Point mutations in a minibinder against a cupin domain protein

The target was a cupin domain-containing protein from Actinomycetes.

Target sequence: MSTAPHRPDPATDGGGRTCAGEGFHPHLPAPDAAGPDAAVPLRARLHHIRADALDGDTAQTGGMRRFAAISGGTVGSEKLWMGQTHVAPATASSDHHHGESETAIHVVSGHPEFVFLDHSSGEPVEVRLRTGPGDYIFVPPYVPHREENPDPAHEAVVVIARSTQEAIVVNLPSLHAEPPTAP

Starting minibinder sequence: NSRDYQYRMLEMLMRQTLDYYQEKLEELAQAKKAKGSLSKAEARREANSKQGYERVLRMLRAFQAAQ

All the structures and outcomes described here were predicted by computation, and none was measured at the bench.

The first variant changed binder leucine 13 to asparagine. Predicted affinity for the target was reduced after this mutation. Leu13 sat on the binder's first helix and lay against Tyr142 and Pro144, both loop residues of the target. With asparagine there, the binder could not be placed reliably, so there were no new contacts to inspect. A small polar amide was probably a poor substitute for a hydrocarbon side chain against those rings. The starting design remained the template, the best design so far and the basis for the next mutation.

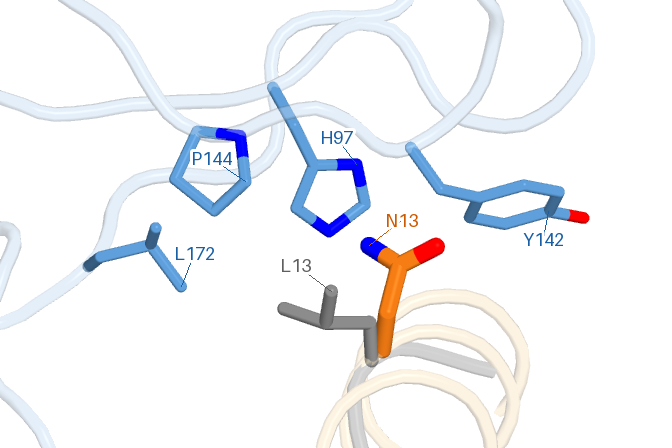
Leucine 13 to asparagine, overlaid on the earlier pose, with the old side chain in gray, the new one in orange and target His97, Tyr142, Pro144 and Leu172 in blue. Dashes in these pictures mark polar contacts in a single prediction; the text goes by what most predictions agree on, which may be fewer bonds.

The next variant took leucine 13 to arginine. Owing to this mutation, the modelled complex weakened sharply. The leucine's packing against target Tyr142 and Pro144 gave way to an uncertain binding geometry. Arginine is long, and its charge is costly to remove from water unless a partner compensates, which may explain its poor showing beside these uncharged residues. The template kept its leucine.

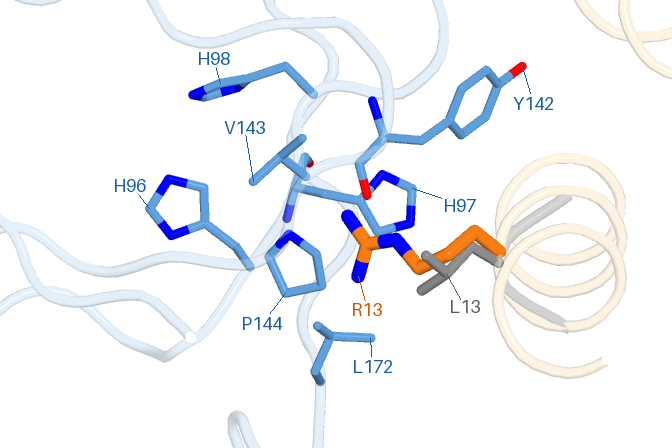
Leucine 13 to arginine, superposed on the earlier pose, among target residues including His97, Tyr142, Pro144 and Leu172.

At the same position, leucine 13 to phenylalanine pushed predicted binding downward. An aromatic ring is in principle a reasonable partner for target Tyr142 and Pro144, which the leucine had touched, but no dependable arrangement of the complex emerged and the contacts could not say why. Hydrophobicity and extra bulk were apparently not enough, at least in this template. The mutation was dropped.

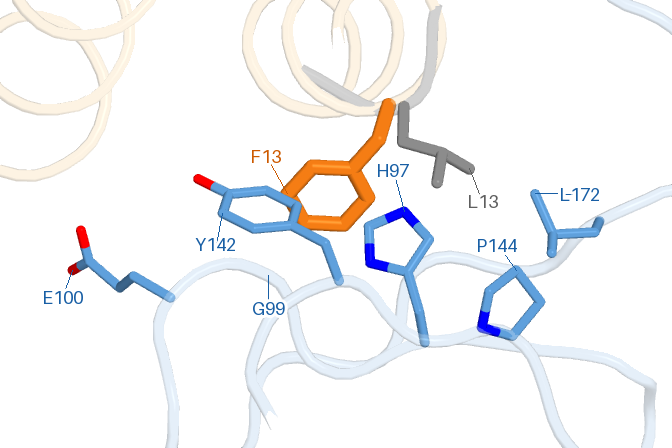
Leucine 13 to phenylalanine, placed on the earlier pose, with target His97, Gly99, Glu100, Tyr142, Pro144 and Leu172.

The threonine 17 to serine variant was predicted to be a weaker binder than the template. Binder Thr17 lay one helical turn beyond Leu13 and also rested on target Tyr142. Serine retains the hydroxyl but lacks the methyl group, so the loss of a little nonpolar packing was a plausible cause. The variant had no well-defined pose in which to check that idea, and threonine stayed.

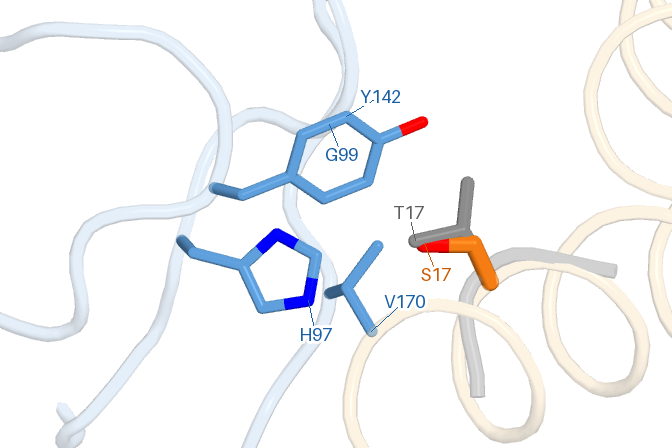
Threonine 17 to serine, with target His97, Gly99, Tyr142 and Val170.

Nearer the start of the first helix, arginine 8 was changed to isoleucine. Computed affinity fell after the mutation. Arg8 had run along target Pro179 and Ala182 and made a hydrogen bond to the backbone of Pro180. The shorter, branched isoleucine side chain cannot donate such a bond and may also have lacked the reach to cover this stretch. The variant's placement on the target was uncertain, and it was set aside.

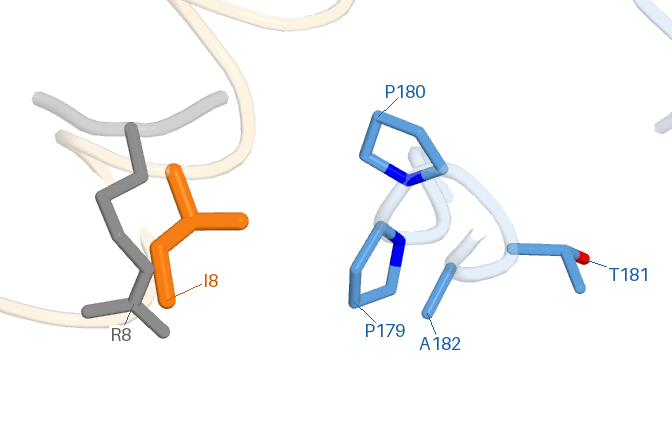
Arginine 8 to isoleucine, beside target Pro179, Pro180, Thr181 and Ala182.

On the binder's second helix, arginine 45 was mutated to tyrosine. With this change, the modelled complex held about as well as before. Arg45 had only grazed target Glu166, whereas the tyrosine packed against it. The binder also shifted, however, and its Met9 lost contact with target Pro179. The gain in one place may have offset the loss in the other, and the template was left as it was.

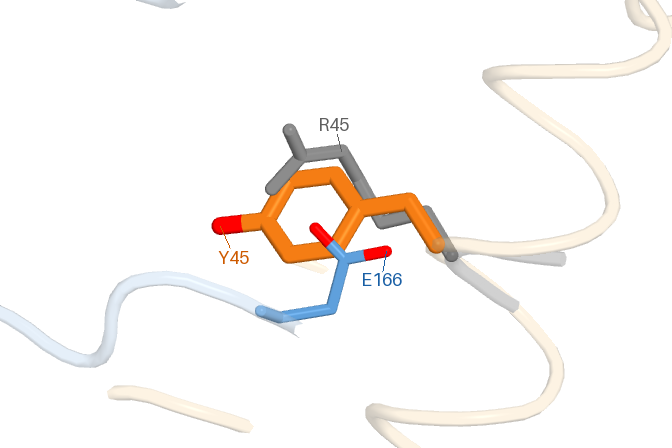
Arginine 45 to tyrosine, next to target Glu166.

Back on the first helix, methionine 12 to tryptophan drove predicted binding strongly upward. Met12 had lain against target Glu178, Pro179 and Pro180, and the tryptophan kept those contacts while extending to Ala177. Proline rings pack well against aromatic faces, and the broad, rigid indole probably covered this loop better than a flexible methionine could.

Contacts changed elsewhere too. Binder Tyr5 moved from target Pro179 to Glu178, binder Thr17 picked up target Gly99, and binder Tyr21 reached target Glu100. Meanwhile, binder Arg8 gave up its hydrogen bond to the target's Pro180 backbone, and binder Met59 left target Tyr142. Some of the benefit may therefore have come from the way the whole interface settled. This variant became the template.

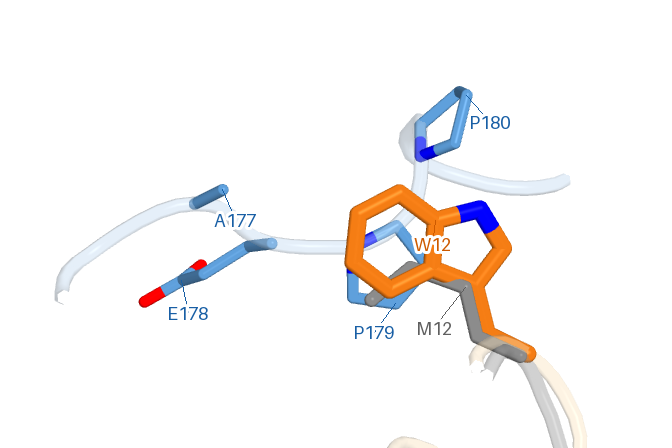
Methionine 12 to tryptophan, with the old binder overlaid on the new pose beside target Ala177, Glu178, Pro179 and Pro180.

The tryptophan 12 to isoleucine variant was computed to be a much weaker binder than the new template. Isoleucine touched only target Glu178, letting go of Ala177, Pro179 and Pro180. Binder Tyr5, Met9 and Thr17 also lost their packing on target Glu178, Pro179 and Gly99, respectively. In exchange, binder Ser2 met target Gly122, binder Tyr5 hydrogen bonded to target His176, and binder Met59 returned to target Tyr142, but these contacts did not make up the difference. A compact, branched side chain seemed unable to span the loop, so tryptophan was retained.

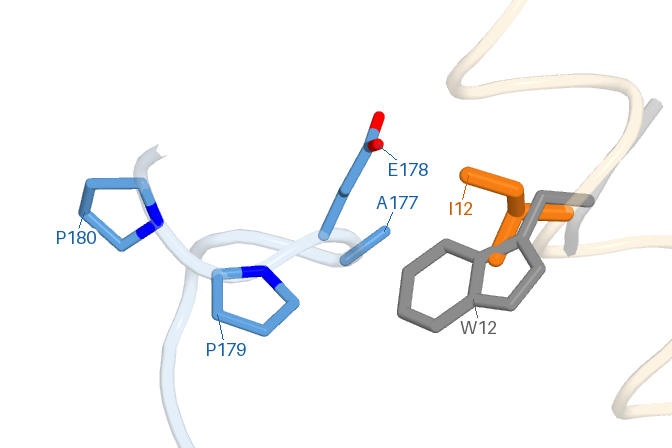
Tryptophan 12 to isoleucine, with the target segment from Ala177 to Pro180.

Next, leucine 57 on the second helix was changed to phenylalanine. Predicted affinity afterward was essentially unchanged. Neither side chain made a persistent contact with the target, so the larger ring presumably had nothing to add to the interface. The mutation was not carried forward.

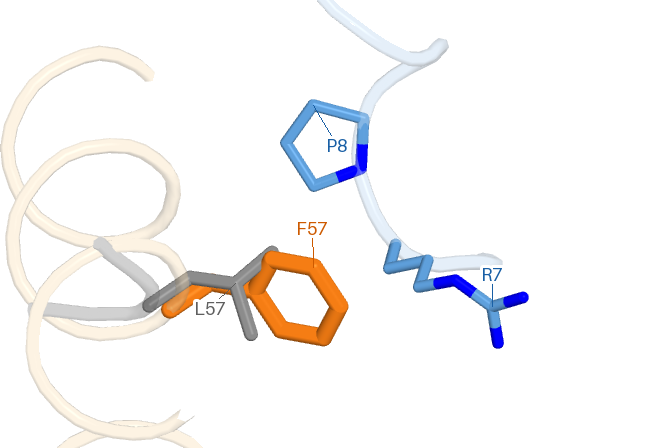
Leucine 57 to phenylalanine, shown with target Arg7 and Pro8.

Another variant took binder tryptophan 12 to alanine. Owing to this mutation, the predicted complex became far weaker, and the binder no longer had a convincing pose. A methyl group could hardly replace the indole's coverage of target Ala177 through Pro180. Together with the methionine and isoleucine results, this suggested that the position needed a large, flat surface. Trp12 stayed in the template.

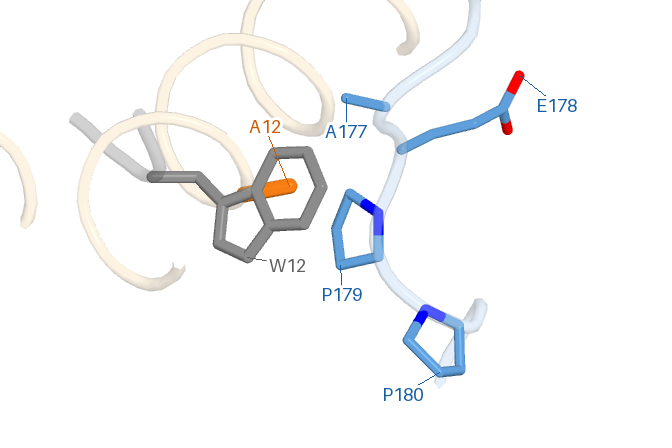
Tryptophan 12 to alanine, with target Ala177, Glu178, Pro179 and Pro180.

On the second helix, glutamate 54 to tyrosine left computed binding basically where it was. The glutamate had no lasting contact with the target. The tyrosine packed against target Phe24 and Leu28 and hydrogen bonded to the Leu28 backbone, with an accompanying shift in the binder's pose. These looked like suitable partners for a phenolic side chain, and the contacts did not explain why no benefit followed. The template kept Glu54.

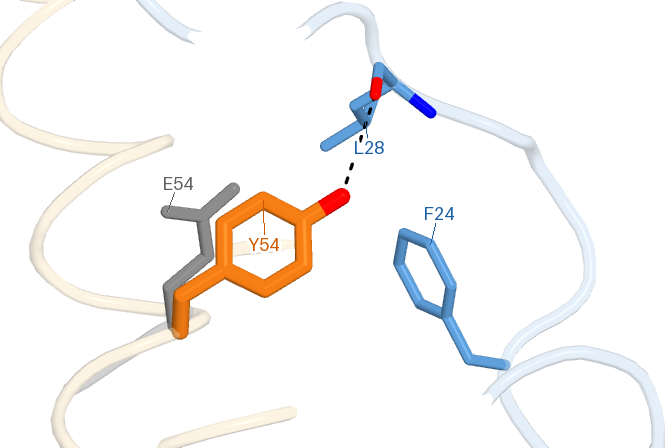
Glutamate 54 to tyrosine, with the old binder superposed on the new pose near target Phe24 and Leu28.

The leucine 13 to tyrosine variant was predicted to be a much stronger binder than the template. In the template, Leu13 touched target His97, Tyr142 and Pro144, and the tyrosine packed against the same residues. The new contacts appeared elsewhere: binder Gln16 formed a hydrogen bond to target His97, and binder Tyr21 and Arg45 both came to rest on target Glu166.

A ring with a polar tip may have suited this partly polar site and seated the binder more favorably. It was tempting to credit the hydroxyl, given the phenylalanine result, but phenylalanine had been tried before Trp12 was introduced, so the comparison did not isolate it. The variant carrying Trp12 and Tyr13 became the template.

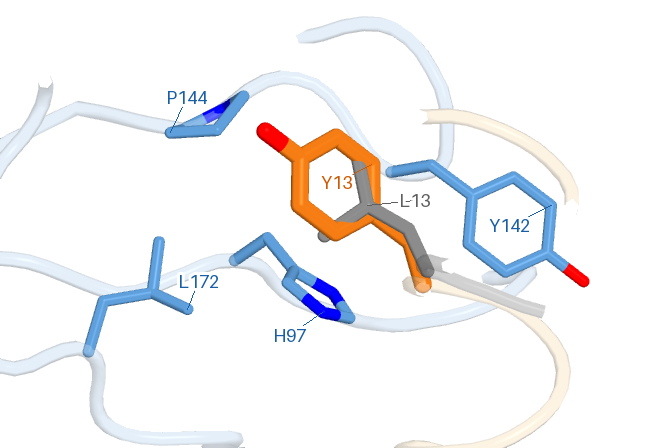
Leucine 13 to tyrosine, with target His97, Tyr142, Pro144 and Leu172.

Farther along the first helix, tyrosine 20 was mutated to tryptophan. Modelled affinity was about the same after the change. Tyr20 had packed along target Glu166, Ile168, Val169 and Val170, with hydrogen bonds to Glu166 and the Ala167 backbone. Tryptophan covered Glu166, Ala167, Ile168 and Val170 and bonded instead to the Val169 backbone. Binder Asn48 gained packing and a hydrogen bond with target Glu166, while binder Tyr21 lost its contact there. This looked like an even trade between large aromatics able to donate a hydrogen bond, and Tyr20 was kept.

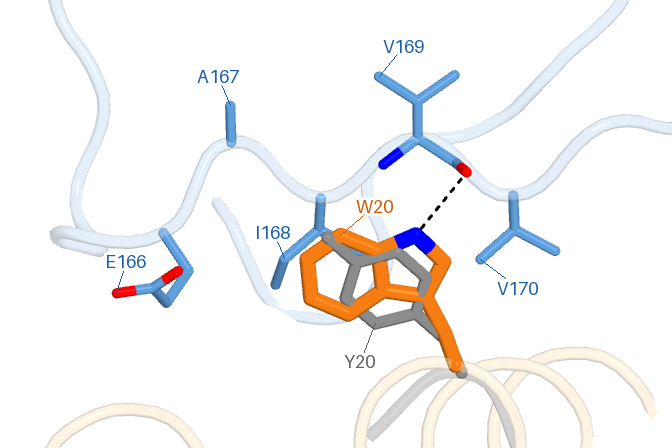
Tyrosine 20 to tryptophan, along target Glu166, Ala167, Ile168, Val169 and Val170.

The following variant changed methionine 14, also on the first helix, to leucine. As a result, the computed complex weakened greatly. Both side chains touched target Tyr142, but with leucine, binder Tyr21 came away from target Glu166 and binder Val56 from target Glu100. The slender, flexible methionine may have fitted in a way that branched leucine could not, with the mismatch felt across both helices. The local contact alone did not account for so large an effect. Met14 remained.

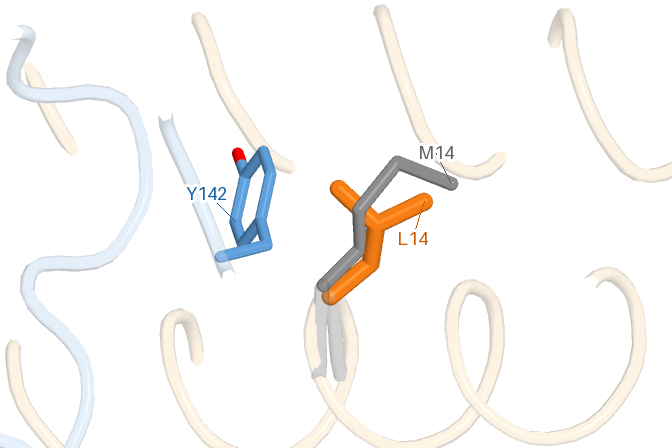
Methionine 14 to leucine, beside target Tyr142.

Changing binder tyrosine 20 to histidine pushed predicted binding downward. Histidine preserved the hydrogen bond to target Glu166 and the contact with Ile168, but lost the packing on Glu166, Val169 and Val170 and the bond to the Ala167 backbone. Binder Arg45 also stopped packing against target Glu166. Since tryptophan had been tolerated, the likely shortcoming was that the smaller, more polar imidazole covered too little of this largely nonpolar stretch. The mutation was not adopted.

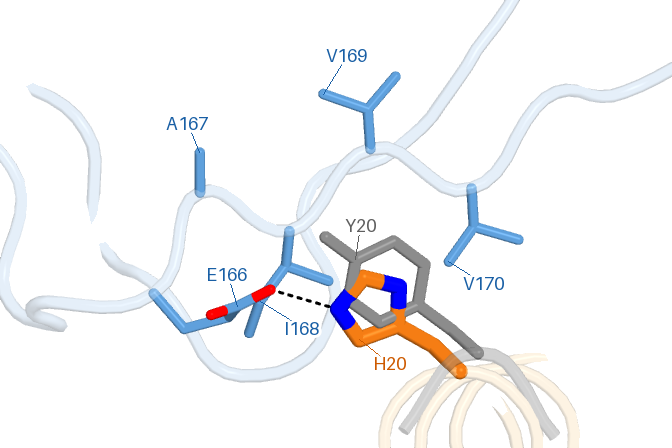
Tyrosine 20 to histidine, with the target segment from Glu166 to Val170.

The best design overall carried methionine 12 to tryptophan and leucine 13 to tyrosine. It was predicted to bind far better than the starting design, and its interface was modelled with confidence.

Final minibinder sequence: NSRDYQYRMLEWYMRQTLDYYQEKLEELAQAKKAKGSLSKAEARREANSKQGYERVLRMLRAFQAAQ

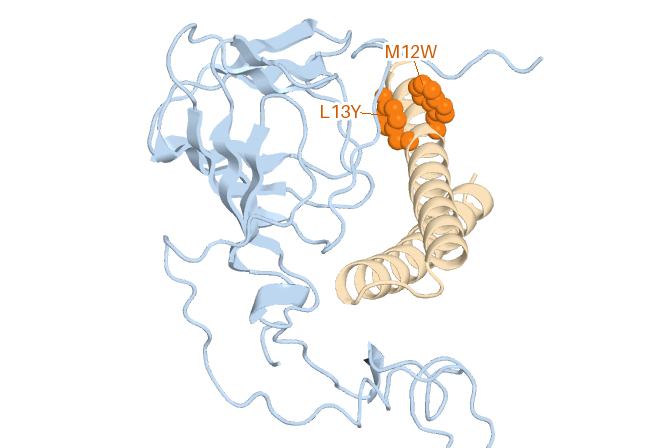
The whole final complex, with the target in pale blue, the binder in pale orange and the mutated side chains, Trp12 and Tyr13, as orange spheres.

Taken together, the predictions favored a binder that laid its first helix across the target's loops, with large aromatic side chains at binder positions 12, 13 and 20. Position 12 did best with tryptophan spread over target Ala177 through Pro180. Position 13, with Trp12 present, favored tyrosine against target His97, Tyr142 and Pro144. Position 20 accepted tyrosine or tryptophan, each able to cover the target's Glu166 to Val170 loop and hydrogen bond to its backbone. The models also favored keeping binder Met14 against target Tyr142 and, as judged in the starting design, binder Arg8 and Thr17. The second helix supplied salt bridges from Arg45 to target Glu166 and from Arg55 to target Glu100, although no variant established that they were required.

The predictions argued against small or branched side chains at binder position 12, histidine at 20, and, at least in the starting background, asparagine, arginine or phenylalanine at 13 and isoleucine at 8. Even the conservative changes to leucine at 14 and serine at 17 reduced predicted binding. Aromatics at positions 45, 54 and 57 of the second helix brought no computed gain, even where they made new contacts with the target.